# Reading a minibinder interface on a DUF202 protein

The binder covers a mostly helical surface of a DUF202 domain-containing protein from Luteitalea sp. Arginines sit at one end, small and hydrophobic residues fill the middle, and glutamate and glutamine mark the other end. The binder has 72 residues and meets this surface with two helices.

Target sequence: MNRTLLLFWLRRFAIIFVSAGLGLGLVERAQQGSAASYASVVAWSALAAGVAASLATYWAYKRSCALPPRSSDGKS

Starting binder: NPEHKEKQLLVKIIALLGFVYLGLLFQKVEDAEEQGASPEEVRKAKEIIFKAYIKLAEKMVKLAEEVNKENQ

This is the structural model for those sequences.
């Protein structure tokens, strides 16, 4: 696994996961009170964060030549 | 009441999308910081996003409470 790609993805995932998890957890508690199930909050937040981070990473790659070594030397 | 369950689900979906969106905005600001954006601009942008996050959280919690308490 490319360390640079992994760190880039993890950073995005962590930020989005914290944002979504805290927000959705507050909403879940408001809806369910003491019966709130934070397992589903974690699951949904992780799923959404993973998808969002992957798309953001993919689009960044598509625009900037995704290979860690630049592909300028790989031309025909 | 199936309308009540649908409203609870809609609140969760809207909240999830909104909070994910704000996380993405925050990440874009951090990307701009890495690309050499002014520290002052970065700080102001992060403050705006944080305030938006707090407002969204407040609105979504209030809406969730209203849906949960019913308007009966």
């Amino acid at each position: 696994m490319n360390r640079t790609l992994l760190l880039f993805w993890l950073r995005r995932f962590a930020i989005i996961f914290v944002s979504a998890g805290l927000g959705l957890g507050l909403v879940e508690r408001a809806q369910q009170g003491s019966a709130a199930s934070y397992a589903s909050v974690v699951a949904w937040s992780a799923l959404a964060a993973g998808v969002a981070a992957s798309l953001a990473t993919y689009w960044a790659y598509k625009r900037s030549c995704a290979l860690p070594p630049r592909s300028s030397d790989g031309k025909s | 009441n199936p309308e009540h369950k649908e409203k609870q689900l809609l609140v969760k979906i809207i909240a999830l999308l909104g909070f994910v969106y704000l996380g993405l905005l925050f990440q874009k600001v951090e990307d701009a910081e890495e690309q050499g954006a002014s520290p002052e601009e970065v700080r102001k942008a992060k403050e705006i996003i944080f305030k938006a996050y707090i407002k969204l959280a407040e609105k979504m919690v209030k809406l969730a409470e209203e849906v949960n308490k019913e308007n009966q």

All structures here are predicted, and every verdict on binding is computed from them, not measured. Each mutant is compared with the working design, meaning the best one so far, which at first is the starting binder.

## The middle of the target's face

The first mutant changes phenylalanine 19 to methionine, glutamine 27 to tyrosine and glutamate 34 to tryptophan, and it is predicted to bind more weakly. Binder Met19 keeps the packing on target Gly23 and adds Ala20, but lacks the backbone hydrogen bond that Phe19 makes to target Ser19. Binder Tyr27 gains a hydrogen bond to target Arg12 and reaches Ala56. Trp34 cannot replace the glutamate's salt bridge to target Arg11, and binder Asp31 loses its bridge to Arg12. Either the poorer central fit or the lost charge pairing could be responsible.

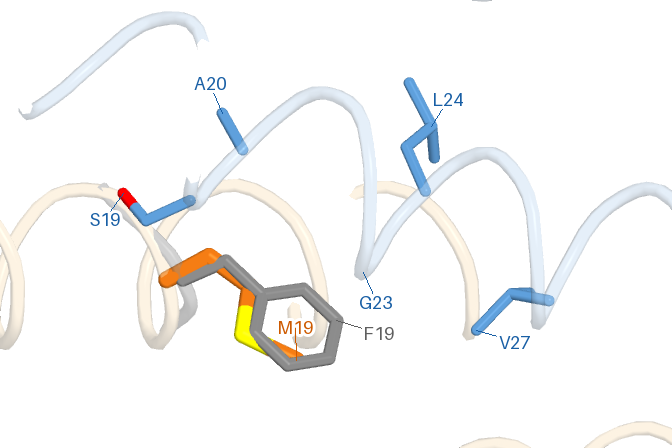
Phenylalanine 19 to methionine near target Ser19, Ala20 and Gly23, with the old side chain gray, the new one orange and target residues blue. Only one of the repeated predictions is pictured each time, with dashes for its possible hydrogen bonds; the text goes by what most predictions agree on, which may be fewer bonds.

Combining leucine 16 to valine with tyrosine 53 to lysine is predicted to destabilize the complex. The shorter Val16 packs on target Leu24 instead of Ala48. On the binder's second helix, Tyr53 rests on target Ser19 and hydrogen bonds to the backbone of Ser19 and Gly23, whereas Lys53 keeps only a hydrogen bond to Ser19. Binder Phe19 also loses its backbone bond. A flexible, charged chain is probably a poor substitute for a ring on this nonpolar patch, though the valine may contribute.

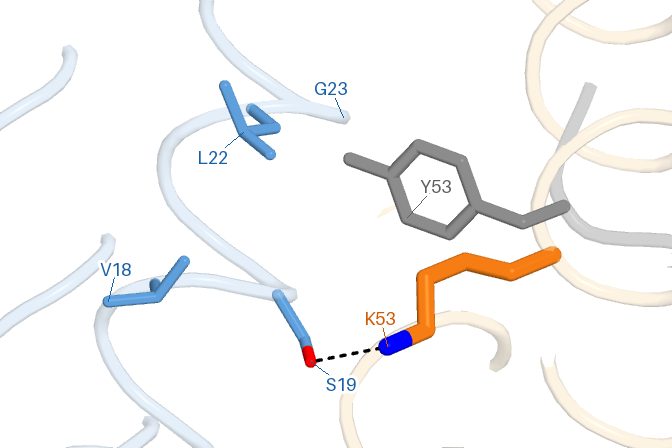
Tyrosine 53 to lysine beside target Ser19, Leu22 and Gly23.

With isoleucine 13 to threonine, predicted binding is essentially unchanged. Neither side chain makes lasting contact with the target, which likely explains the tolerance. The working design is still the starting binder.

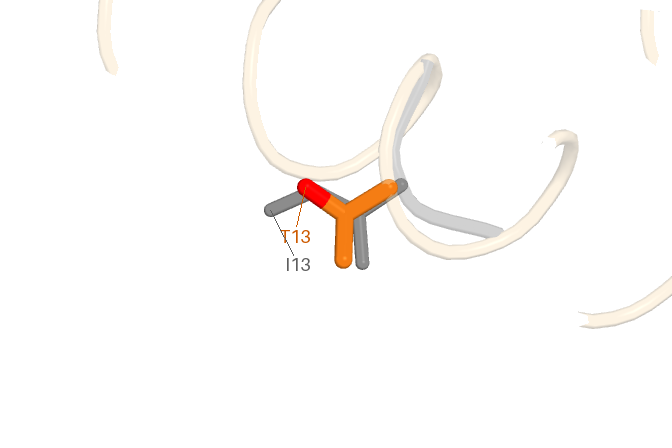
Isoleucine 13 to threonine, with no target residue close enough to draw.

## The polar ends and the second helix

Changing aspartate 31 to glycine has a neutral predicted effect. It removes a salt bridge to target Arg12, so that pair appears dispensable here. Exposed salt bridges often contribute little, because water solvates the separated charges well.

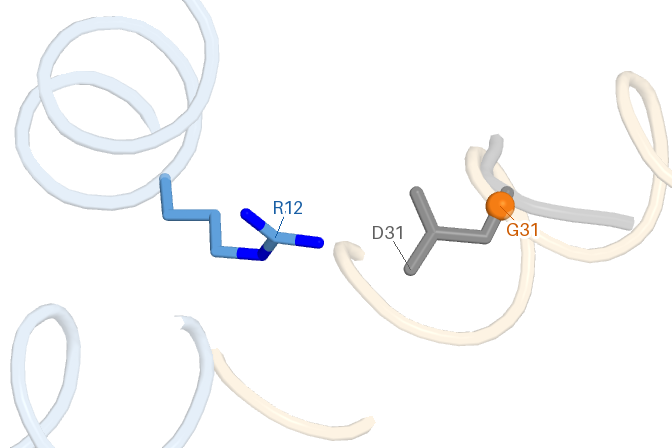
Aspartate 31 to glycine next to target Arg12.

At the other end, lysine 12 to histidine is expected to bind about as well as the working design. Binder His12 still lies against target Leu24 and Gln31, and trades the salt bridge to Glu28 for hydrogen bonds to Glu28 and Gln31. Binder Gln8 loses its backbone bond to Gln31. The gains and losses seem to cancel, and the lysine stays.

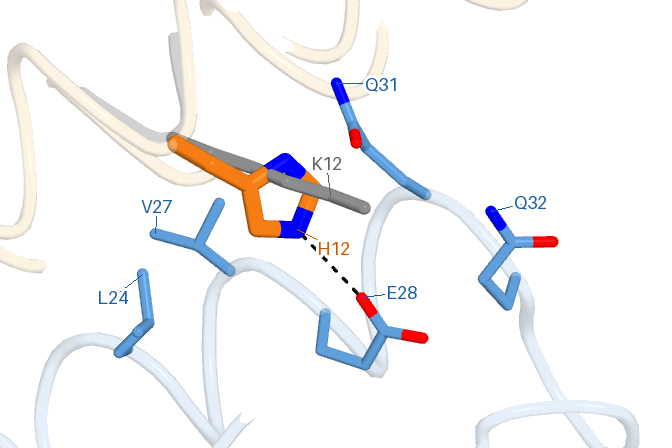
Lysine 12 to histidine among target Leu24, Glu28 and Gln31.

Alanine 57 to phenylalanine is expected to give a weaker binder. The alanine only grazes target Leu26, while the new ring packs against it. However, binder Val61 loses its own contact with Leu26, and binder Asn68 comes away from target Gln31. The ring probably wedges the second helix off the surface, costing more than it adds.

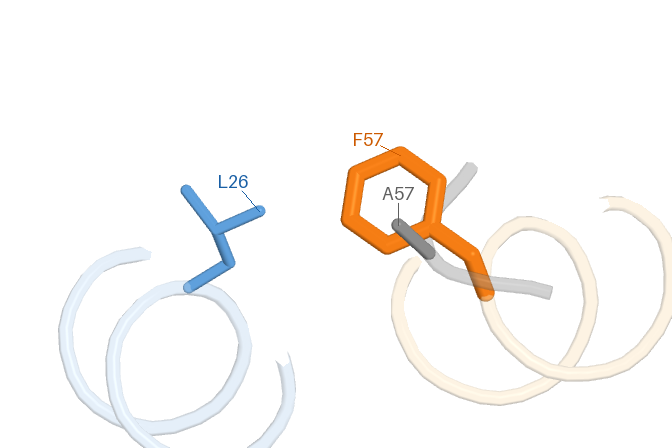
Alanine 57 to phenylalanine against target Leu26.

Pairing phenylalanine 26 to tyrosine with glutamate 30 to arginine leaves predicted stability about level. Either ring at binder position 26 sits on target Ile15. Binder Arg30 turns a salt bridge with target Arg11 into a close approach of like charges, but its long chain packs on Arg11 and Ile15, which may offset the repulsion. Neither replacement is kept.

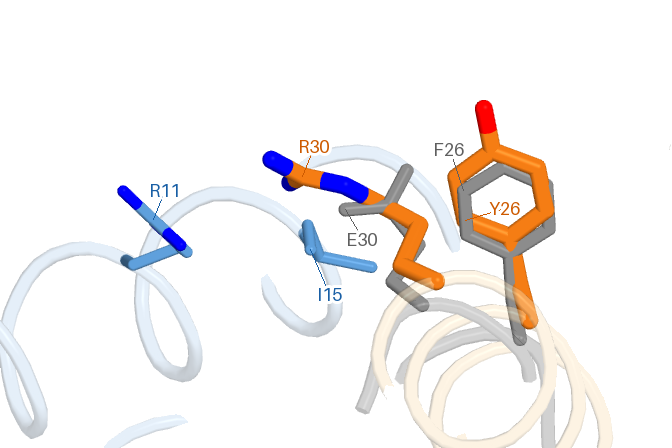
Glutamate 30 to arginine and phenylalanine 26 to tyrosine near target Arg11 and Ile15.

## Around the target's Ser19 and Gly23

For valine 11 to isoleucine together with phenylalanine 19 to isoleucine, the predicted effect is negative. Binder position 11 only brushes target Val27 and Gln31 either way. Binder Ile19 packs on target Ser19, Ala20 and Gly23 but drops the backbone hydrogen bond.

The neighbors rearrange too. Binder Leu16 gains target Leu24, and binder Gln27 takes over contact with target Ile16 from binder Val20 and Leu24. Binder Tyr53 loses its bond to the backbone of target Ser19. This suggests that a branched side chain seats the helix differently from a flat ring, although the replacement is not tested alone.

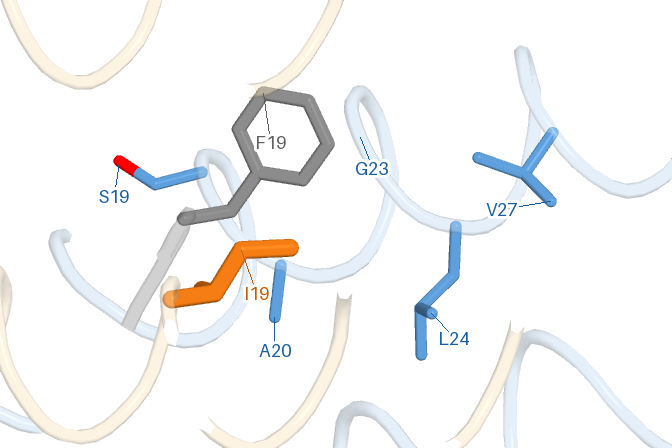
Phenylalanine 19 to isoleucine over target Ser19, Ala20 and Gly23.

A mutant with leucine 16 to phenylalanine and glutamate 65 to lysine shows no clear shift in predicted binding. Binder Phe16 keeps target Ala48 and adds Leu24 and Trp44, but binder Val20 loses target Ile16 and binder Leu24 loses Ala52. Packing seems to be relocated with no net benefit. Binder position 65 touches target Ala30 with either charge, and the starting binder remains the working design.

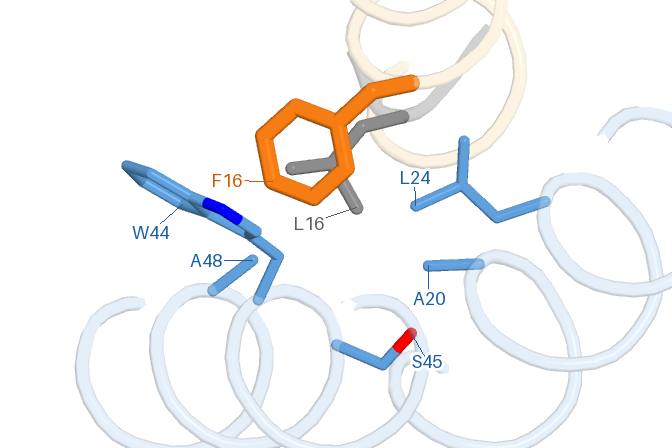
Leucine 16 to phenylalanine near target Leu24, Trp44 and Ala48.

Making glutamate 33 to lysine, glutamate 34 to aspartate and tyrosine 53 to tryptophan together is predicted to stabilize the complex. Binder position 33 has no lasting target contact before or after, and Asp34 preserves the salt bridge to target Arg11. Binder Trp53 hydrogen bonds to target Ser19 and spreads across Leu22, Gly23 and Leu26, giving up the tyrosine's bond to the Gly23 backbone. Binder Gln27 gains a hydrogen bond to target Arg12, and both it and binder Glu30 now pack on Ile15.

Glycine leaves a shallow hollow on a helix, and a broad indole suits such a spot. That makes tryptophan the likeliest contributor, though it is not isolated. All three replacements enter the working design.

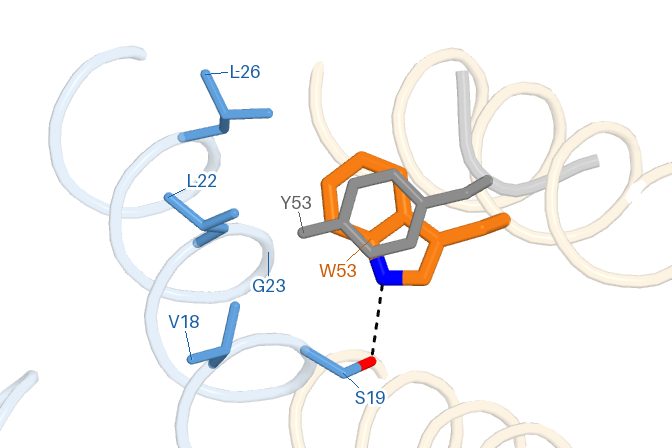
Tyrosine 53 to tryptophan across target Ser19, Leu22, Gly23 and Leu26.

On this background, phenylalanine 19 to leucine plus aspartate 31 to serine is predicted to bind more weakly. Binder Leu19 keeps the backbone bond to target Ser19 and packs on Ala20 and Gly23, but binder Trp53 slips off target Leu26. Binder Asp31, which by now pairs with target Arg11 and Arg12, becomes a serine that hardly reaches them. Since glycine is tolerated there in the starting binder, losing the ring is the stronger suspect, although the aspartate may matter more now.

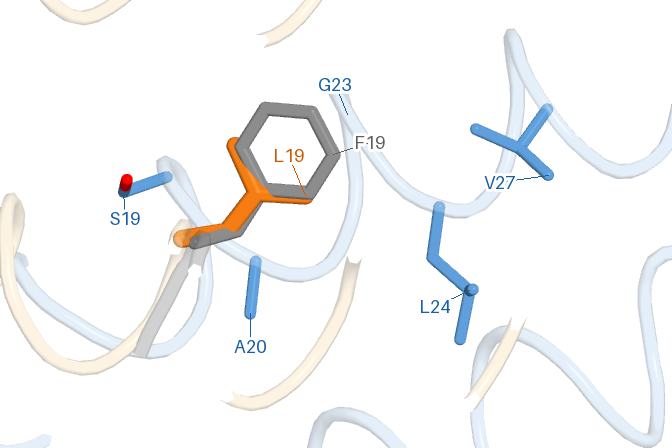
Phenylalanine 19 to leucine beside target Ser19, Ala20 and Gly23.

## The margins and the target's Ile16

Leucine 9 to methionine, lysine 28 to alanine and aspartate 31 to glutamate together make little predicted difference. Binder positions 9 and 28 form no persistent target contacts. Binder Glu31 keeps the salt bridge to target Arg12 and loses the one to Arg11, again suggesting latitude at this edge. None is carried forward.

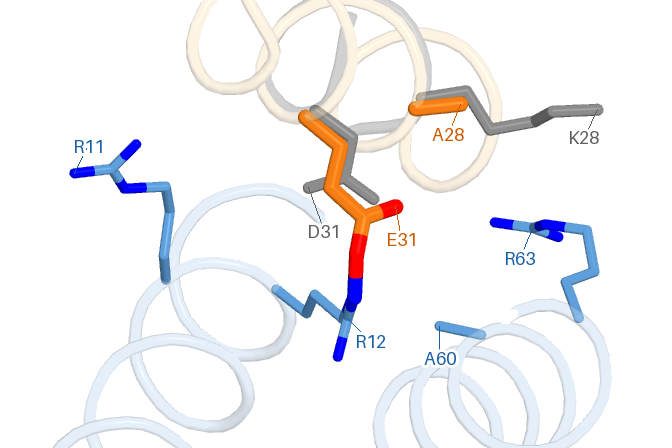
Aspartate 31 to glutamate and lysine 28 to alanine, with target Arg11, Arg12, Ala60 and Arg63.

The predicted effect of leucine 17 to isoleucine is also neutral. This conservative swap involves no regular contact with the target, and the leucine stays.

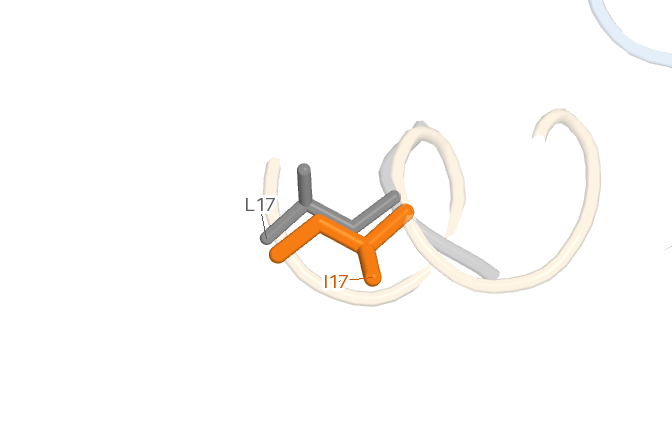
Leucine 17 to isoleucine, with no target residue near enough to show.

Leucine 10 to lysine with asparagine 68 to arginine is expected to make a stronger binder. Position 10 does not engage the target with either residue. Binder Asn68 only skims target Ala30 and Gln31 at this stage, and Arg68 does the same while extending toward Gly33. Binder Ala64 gains packing on Ala30. The second helix may settle more closely, but these light contacts explain little. Both replacements join the working design.

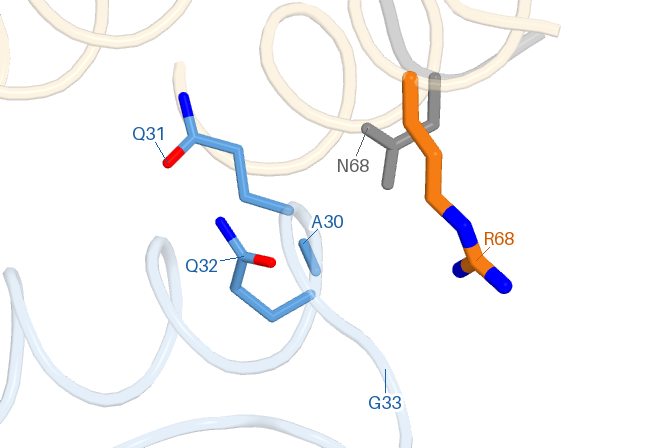
Asparagine 68 to arginine near target Ala30, Gln31 and Gly33.

Asparagine 1 to serine is predicted to bind more tightly, and it is kept. Neither residue at the binder's N-terminus has a lasting hold on the target, so the contacts do not account for the gain.

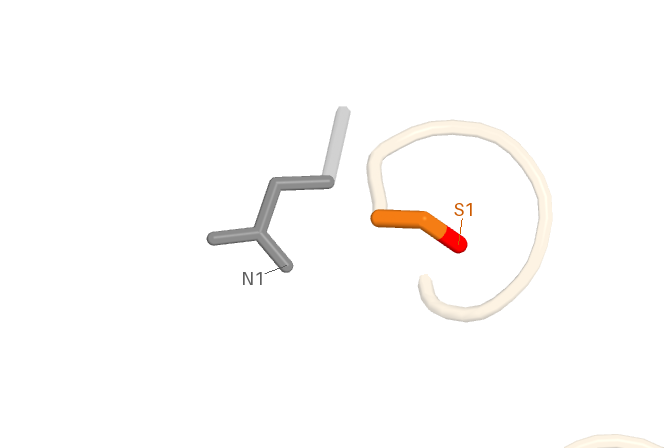
Asparagine 1 to serine, with no target residue within drawing range.

Changing leucine 24 to serine is predicted to destabilize the complex. Binder Leu24 spans target Ile16 and Ala52, whereas serine scarcely reaches Ile16 and loses Ala52. A small polar group probably leaves this hydrophobic space underfilled, so the leucine is retained.

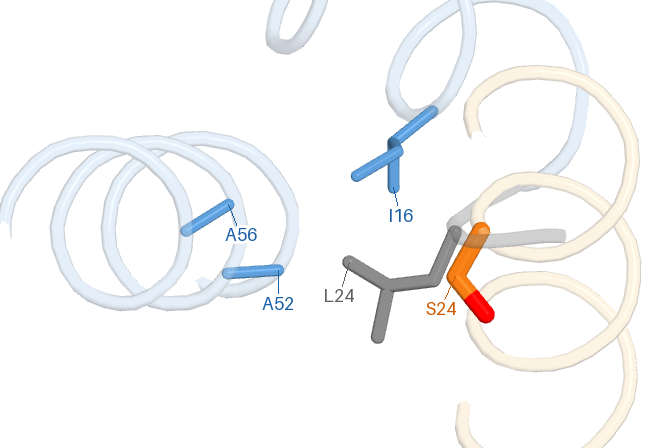
Leucine 24 to serine near target Ile16, Ala52 and Ala56.

## What this target wants

The best design carries Ser1, Lys10, Lys33, Asp34, Trp53 and Arg68. It is predicted to bind far more tightly than the starting binder, and its interface is modelled with confidence.

Final binder: SPEHKEKQLKVKIIALLGFVYLGLLFQKVEDAKDQGASPEEVRKAKEIIFKAWIKLAEKMVKLAEEVRKENQ

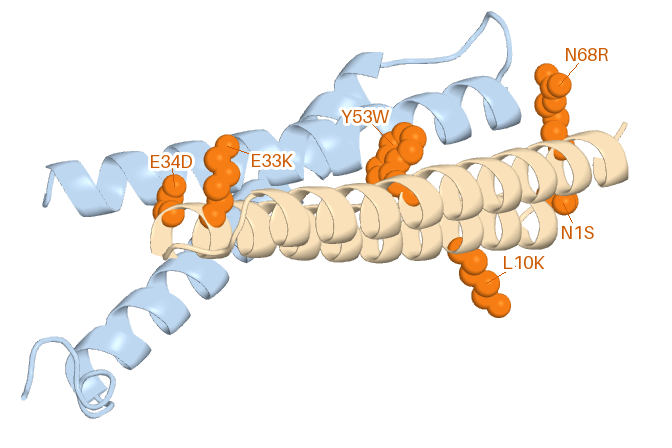
The final complex, with the target pale blue, the binder pale orange and side chains that differ from the start as orange spheres.

The predictions favor aromatic rings over the target's Ser19 and Gly23: phenylalanine at binder position 19 and tryptophan at 53. Every mutant that removes either ring is expected to bind more weakly, though each carries other replacements too. Hydrophobic packing surrounds this center, with binder Leu16 on target Ala48, Val20 on Ile16, Leu24 on Ile16 and Ala52, and Val61 on Leu26 and Ala30.

The polar ends look more forgiving. The best design places binder Asp31 and Asp34 against the target's arginines, Gln27 on target Arg12 and Ile15, and Lys12 opposite target Glu28, with binder Gln8 and Arg68 at target Gln31. The salt bridges at binder positions 12, 30 and 31 can each be given up with little predicted cost.

The clearest things to avoid, each predicted from a single replacement, are a small polar residue at binder position 24 and a bulky ring at 57.